Researcher: The site on this Genomoviridae replication-associated protein is largely hydrophobic, with a few polar and acidic side chains mixed in. A nanobody has to cover that greasy surface without leaving buried polar groups unpaired.

The target is: MSLVLFGPSRTGKTVWARSLGTHLYFCGLYSYKEAVKASEAEYAVFDDIQGGIKFFPSFKNWLGCQAEFQVKGLYRDPELIKWGKPSIWVSNTDPRHDMTPEDVHWMEANCVFVEVLDKLF

The starting nanobody is: QVKLEESGGGLVQAGRSLRLSCAASEHIDSRFLMGWFRQAPGKERESVAVIYSVIDLTSYADSVKGRFTISRDNAKKTLYLQMNSLKPEDTAVYYCAASKDINVGRGSWGQGTQVTVSS

The predicted pose of the binder on its target:
Amino acid sequence: MSLVLFGPSRTGKTVWARSLGTHLYFCGLYSYKEAVKASEAEYAVFDDIQGGIKFFPSFKNWLGCQAEFQVKGLYRDPELIKWGKPSIWVSNTDPRHDMTPEDVHWMEANCVFVEVLDKLF
Amino acid sequence: QVKLEESGGGLVQAGRSLRLSCAASEHIDSRFLMGWFRQAPGKERESVAVIYSVIDLTSYADSVKGRFTISRDNAKKTLYLQMNSLKPEDTAVYYCAASKDINVGRGSWGQGTQVTVSS
């Protein structure tokens, strides 16, 4: 399963998410260059992705811990990566508010949701 | 507030193995983020291994990857660190830590157990 960590800015969510080990880090934008490092990481952090989860077409692959899937960047050949590892979605708002009912159901079946209201540090 | 007690440390020759145990004073479940940390003389405390069962995460420092294995037994309230192929560089005081939910800096720490690896 993956983790959705949401709540106000300056509560330490990103610092906490990045402190657990060796990880892929997607700050603001999905990066093919970061994604192809999948074998080097134990988990992935998606931090404040622009446009939110509704504009992140691969969210089921990453958040669902899919064992293998294709990643493609603009002007790049697709690459099959081996994954099967958890991800942490970090945002200021609950991403379920921007999703269809079907996708909300999927998210709730595949993710644990934690709202952070107070500083972690 | 969970109380943690480490055991299993000692003096061991390089290339050999030790298993550290960390006993918790109360029920622990998948919501507990747990880990092993170590501090060598004159150095800052560093993360060795982390386990967070909510998302099936285990994570290791690069220096121990492939040699150390973290595991937990919730029924026994115990966290383990299996340390294989020990090196003199692994000499340190090893600490167990646990934090319920996402509450960094407010978790519990054990007193530590000394591991000394001779060449």

Modeller: The structures and outcomes here are all predictions, with no measurements behind them. Numbering is sequential along each chain, not by an antibody scheme. The binder's Leu33, Tyr52 and Ile102 gather around target Trp16, while its Leu57 and Ser59 meet target Leu20 and Glu42. Each mutant is compared with the parent, the best design so far, and its replacements carry forward only if it does better.

Researcher: Does binding get worse or better with V50T?

Modeller: Worse, the predictions say. Valine and threonine both just graze target Leu20 from CDR2, so the contacts don't explain the loss.

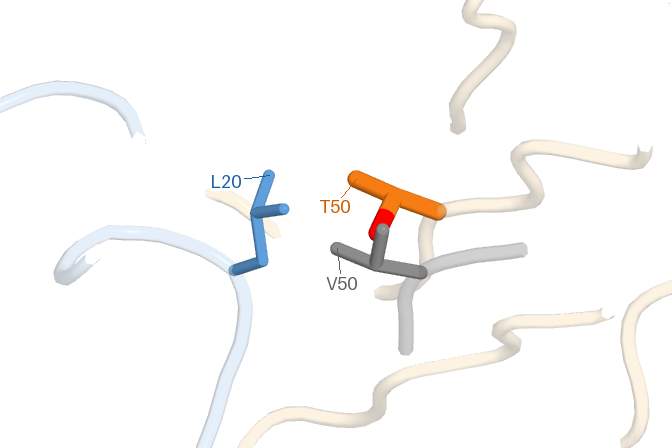
V50T beside target Leu20, with the old side chain gray, the new one orange and the target blue. Here and below, any dashes link polar atoms that lie close in one sampled model; a bond that most other predictions lack is treated as absent in the text.

Researcher: Will I102K let the binder engage more strongly?

Modeller: No, far less strongly, as modelled. In CDR3, Ile102 nestles among target Leu5, Trp16, Val114 and Leu120. The mutant has no reliable pose, plausibly because burying lysine's charge there is costly.

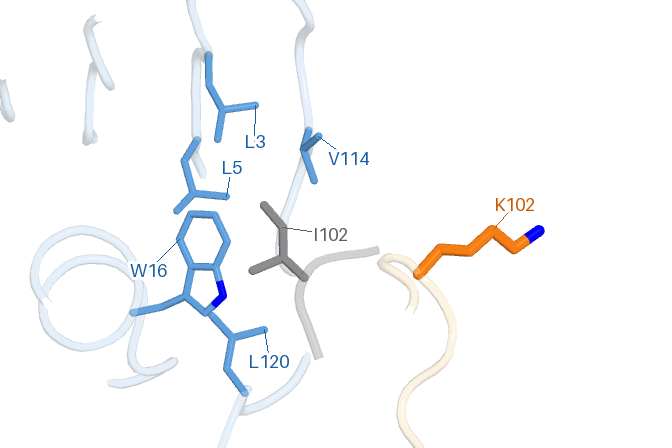
I102K overlaid on the parent's pose, near target Leu5, Trp16, Val114 and Leu120.

Researcher: Imagine the parent with V54Y, S59R and N103D. How would affinity compare?

Modeller: Predicted affinity is far lower. In the parent, Val54 rests on target Val112, Ser59 hydrogen-bonds to target Glu42 and the Leu20 backbone, and Asn103 skims target Leu120. The mutant cannot be placed with confidence, and no single replacement can be blamed.

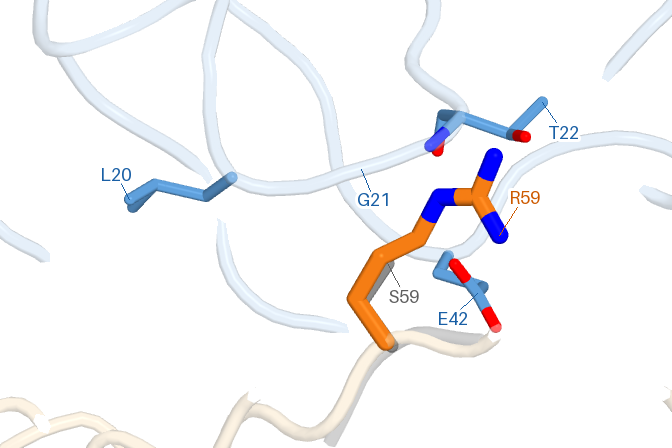
S59R overlaid on the parent's pose, near target Leu20 and Glu42.

Researcher: Is V104S an upgrade?

Modeller: No, a large predicted downgrade. Val104 in CDR3 lies against target Phe121. Small, polar serine may give up that hydrophobic contact, though the mutant's pose is uncertain.

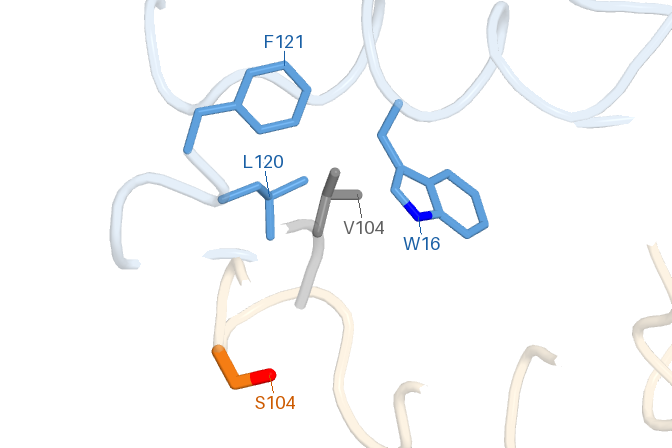
V104S overlaid on the parent's pose, near target Trp16, Leu120 and Phe121.

Researcher: How does binding fare with L33F, D56Y and I102Y together?

Modeller: Much worse, by prediction, with no dependable pose. The binder's Leu33 and Ile102 both touch target Trp16, while its Asp56 brushes target Met1. Added rings might crowd the tryptophan, but the three effects can't be separated.

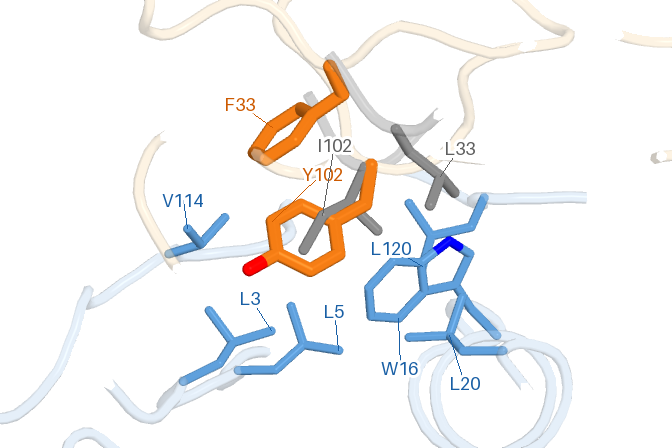
I102Y and L33F near target Leu5, Trp16 and Leu20.

Researcher: Will D56W give a stronger hold?

Modeller: No, a weaker one is expected. Tryptophan in CDR2 leans on target Met1, which aspartate hardly reaches. However, binder Leu57 loses target Glu42 and binder Val104 loses target Phe121, which may outweigh the gain.

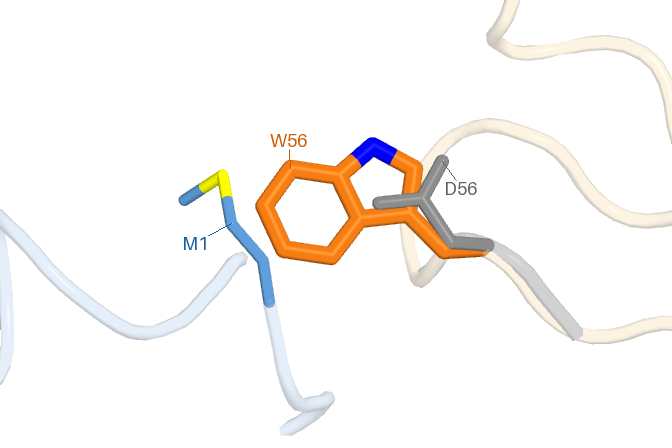
D56W beside target Met1.

Researcher: Suppose S59L is the only change. How does affinity compare?

Modeller: Computed affinity is far lower, and no trustworthy pose emerges. Leucine lacks the hydroxyl that links this CDR2 serine to target Glu42 and the Leu20 backbone, so lost hydrogen bonds are a likely cause.

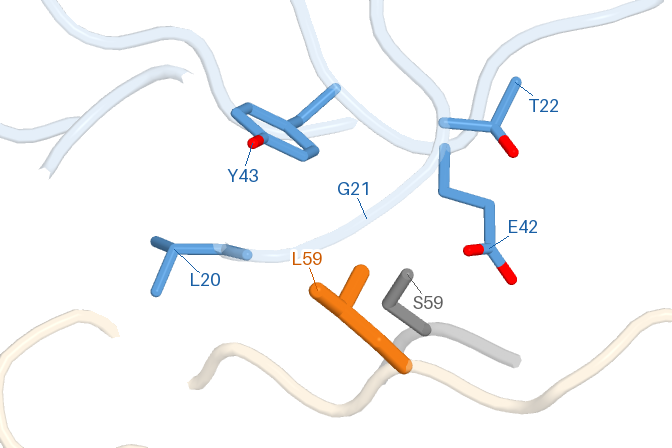
S59L near target Leu20, Glu42 and Tyr43.

Researcher: Is combining L33W, Y52F and S59V an upgrade?

Modeller: No, a steep modelled downgrade, with the pose unresolved. Of two binder residues on target Trp16, Leu33 grows and Tyr52 loses its hydroxyl. Valine also cannot make binder Ser59's side-chain hydrogen bonds. Any of these could contribute.

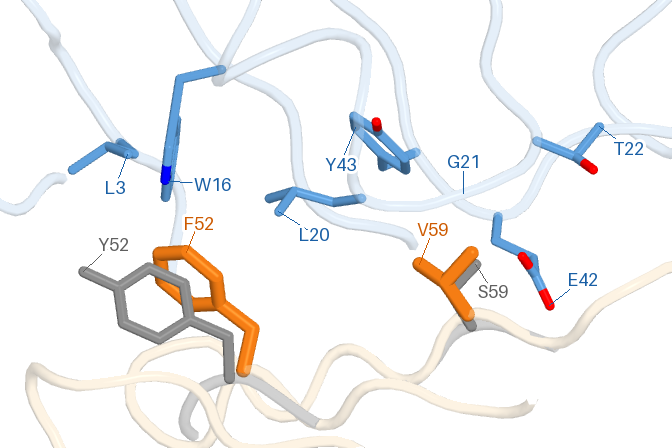
S59V and Y52F overlaid on the parent's pose, near target Trp16, Leu20 and Glu42.

Researcher: Is binding worse or better with I102M?

Modeller: Worse, as computed. Methionine keeps isoleucine's contacts with target Leu5, Trp16, Val114 and Leu120, so they don't explain the drop. Perhaps its flexible chain costs more to hold still than branched isoleucine.

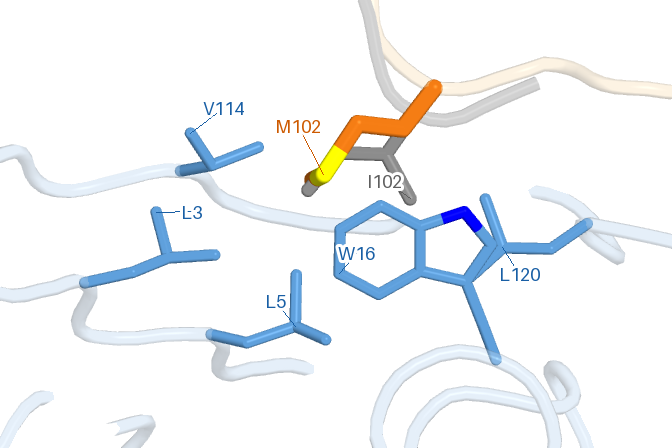
I102M among target Leu5, Trp16, Val114 and Leu120.

Researcher: Will N103L let the binder engage more strongly?

Modeller: No, it is predicted to engage far less strongly. Asn103 in CDR3 scarcely meets target Leu120, and the mutant has no convincing pose, so the contacts offer no explanation.

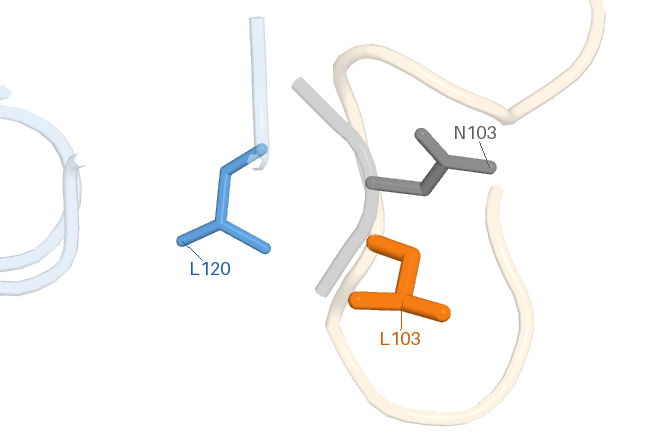
N103L beside target Leu120.

Researcher: Picture the parent with just Y52Q. What happens to affinity?

Modeller: Modelled affinity falls sharply. Tyr52 in CDR2 sits against target Trp16, whereas the mutant's placement is uncertain. Flexible, polar glutamine may be a poor substitute for a flat aromatic ring on this hydrophobic surface.

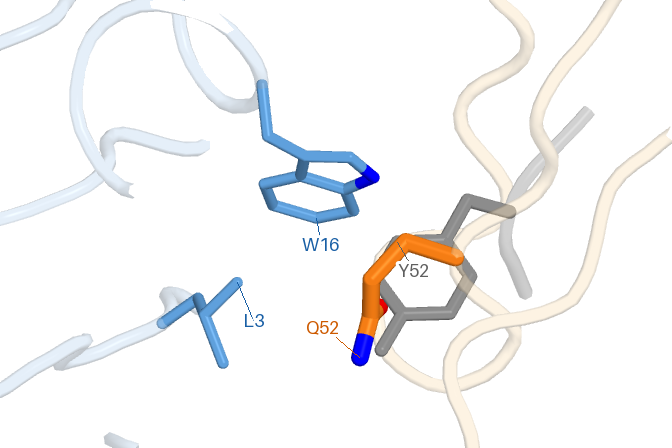
Y52Q near target Leu3 and Trp16.

Researcher: Is the mutant with L33I, L57S and I102L an upgrade?

Modeller: No, a large computed downgrade, and the pose is unclear. Serine removes much of the side chain that binder Leu57 sets against target Leu20, Glu42, Tyr43 and Pro86. The other replacements alter branching beside target Trp16. Their separate costs are unknown.

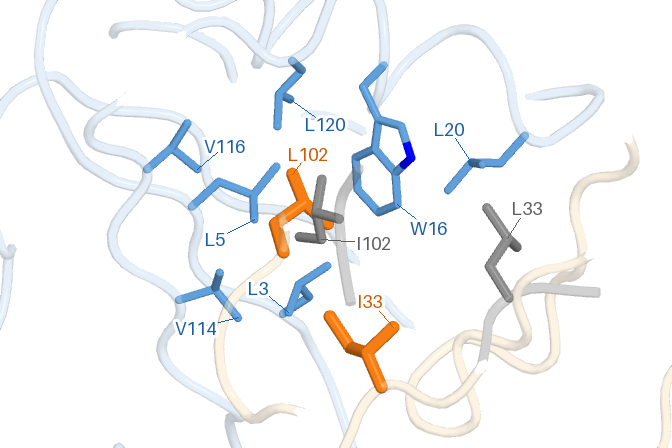
I102L and L33I near target Leu5, Trp16, Leu20 and Val114.

Researcher: Does binding get worse or better with Y52H?

Modeller: Better, the predictions say. The pose shifts, and histidine rests on target Leu20 where tyrosine meets target Trp16. Binder Ser59 also settles against Leu20, while binder Leu33 leaves it and binder Ile55 loses target Met1 and Leu3. Unlike glutamine, histidine keeps a flat ring, and its smaller size relative to tyrosine may allow the new seating. This mutant becomes the parent.

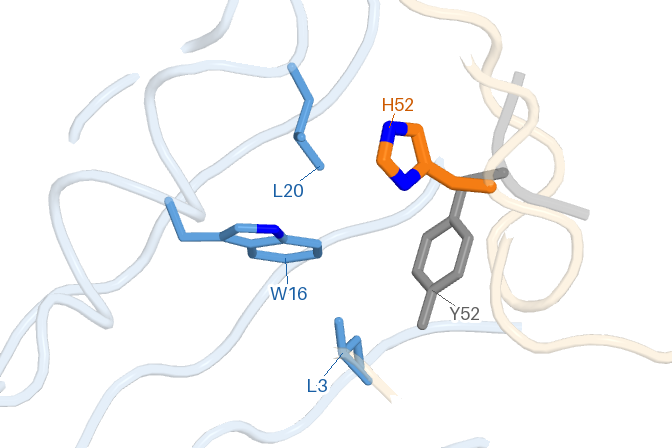
Y52H near target Leu3, Trp16 and Leu20.

Researcher: Will I55L, T58I and D101T together give a stronger hold?

Modeller: Yes, a stronger one is predicted. Binder Leu55 keeps isoleucine's contacts with target Ser2 and Pro86 and adds target Leu3 and Ile88. Binder position 58 still only grazes target Leu20, and 101 has no lasting contact either way. Binder Val54 gains a backbone-to-backbone hydrogen bond with target Met1, while binder Leu57 loses target Leu20. Wider hydrophobic coverage may help, but no replacement is tested alone. All three join Y52H in the parent.

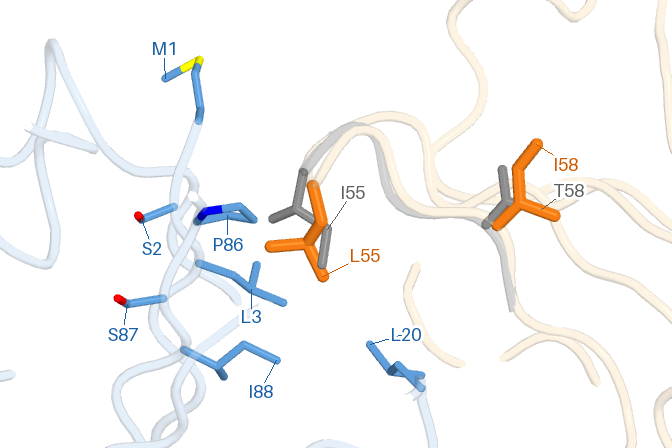
I55L and T58I near target Ser2, Leu3, Leu20, Pro86 and Ile88.

Researcher: Imagine this parent with V104Y. How would affinity compare?

Modeller: Lower affinity is expected. In this parent Val104 has no persistent target contact, and tyrosine makes none either. Elsewhere, binder Phe32 loses target Trp16 and binder Ile102 loses target Val114, suggesting that the larger ring disturbs the loops indirectly.

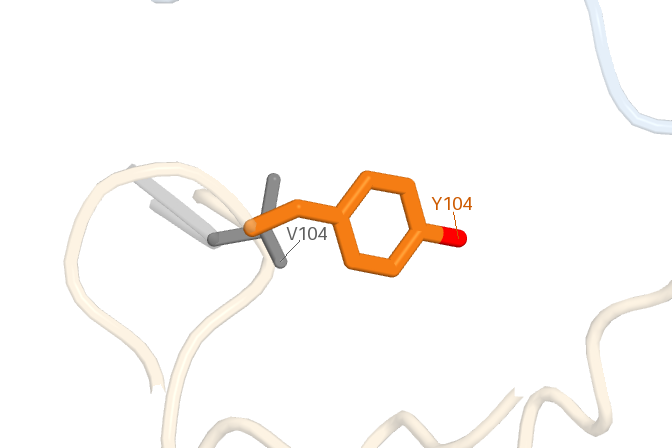
V104Y, with no target residue close enough to be drawn.

Researcher: Is N103L an upgrade on the current parent?

Modeller: No, again a large predicted downgrade. Leucine lies against target Leu120, where asparagine has no stable contact. But binder Phe32, Ser59 and Ile102 lose their packing against target Trp16, Leu20 and Leu5, respectively. The new contact seems to come at the expense of the central fit.

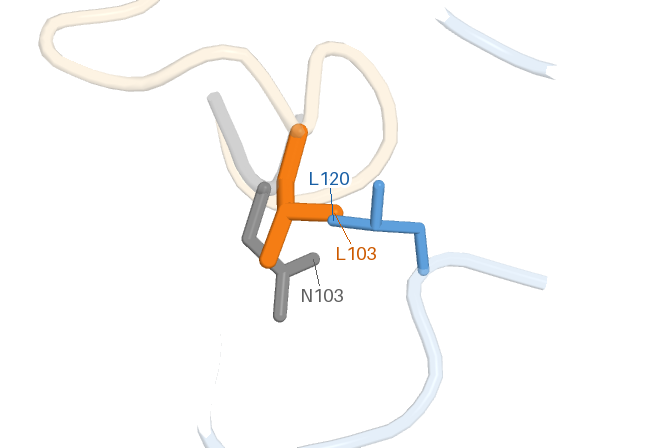
N103L beside target Leu120.

Researcher: Is binding worse or better with G107D?

Modeller: Worse, as modelled. Neither residue at this CDR3 position touches the target consistently, so the contacts don't account for it. Glycine may permit a backbone shape that aspartate adopts less easily.

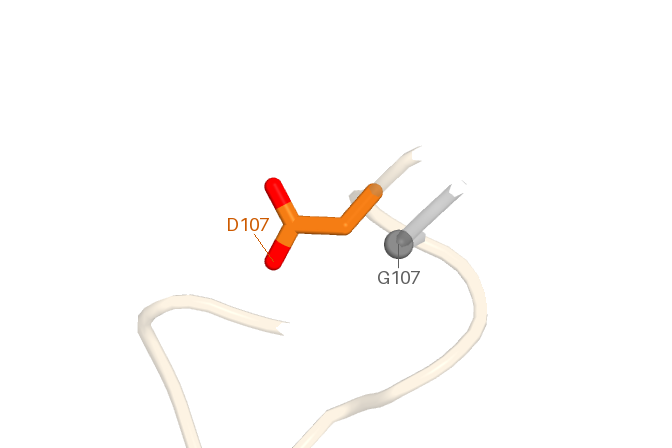
G107D, with no target residue near enough to appear.

Researcher: Will L33R let the binder engage more strongly?

Modeller: No, far less strongly, by prediction. Leu33 in CDR1 has no lasting target contact in this parent, and arginine only brushes target Trp16. The neighbouring binder Phe32 loses target Leu3, Trp16 and Val114, so the long, charged side chain probably disrupts that hydrophobic cluster.

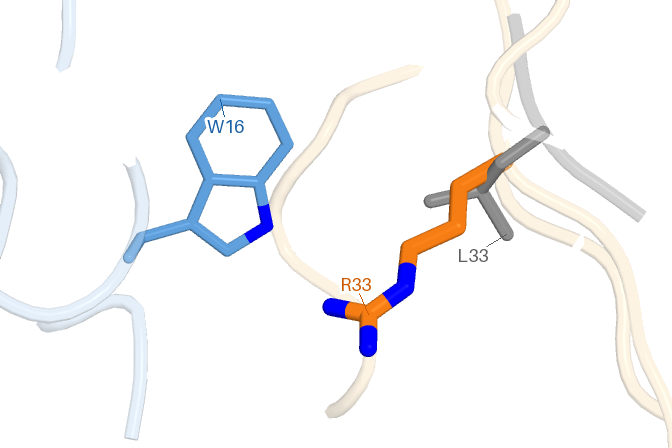
L33R beside target Trp16.

Researcher: Which design is best overall?

Modeller: The one carrying Y52H, I55L, T58I and D101T. It is predicted to bind far better than the start, with moderate confidence in its interface.

Its sequence is: QVKLEESGGGLVQAGRSLRLSCAASEHIDSRFLMGWFRQAPGKERESVAVIHSVLDLISYADSVKGRFTISRDNAKKTLYLQMNSLKPEDTAVYYCAASKTINVGRGSWGQGTQVTVSS

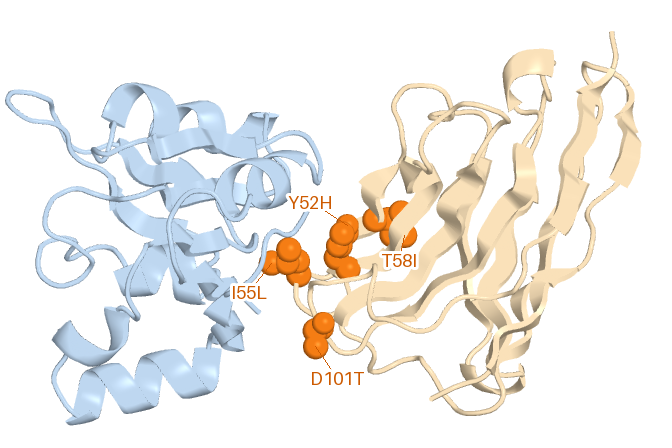
The final complex, with the target pale blue, the binder pale orange and the side chains changed from the start as orange spheres.

Researcher: What does this target want from a binder?

Modeller: The predictions favor close-fitting hydrophobic side chains. Binder Phe32 and Ile102 together cover target Leu3, Leu5, Trp16, Val114 and Leu120, with isoleucine preferred over methionine and especially lysine. In CDR2, Val54 meets target Val112 and the Met1 backbone, Leu55 spans target Ser2, Leu3, Pro86 and Ile88, and Leu57 rests on target Tyr43. Beside target Leu20, they favor a compact histidine ring at binder position 52 and a small, hydrogen-bonding serine at 59. Binder Arg106 adds a salt bridge to target Asp118, though no mutant tests it.

They disfavor positive charge at binder positions 33 and 102, glutamine at 52 and leucine at 59. They also favor keeping binder Val50, Asp56, Asn103, Val104 and Gly107, despite their limited contact. Larger hydrophobic side chains at 56, 103 and 104 each cost contacts elsewhere and lower predicted affinity, even when they add a contact of their own.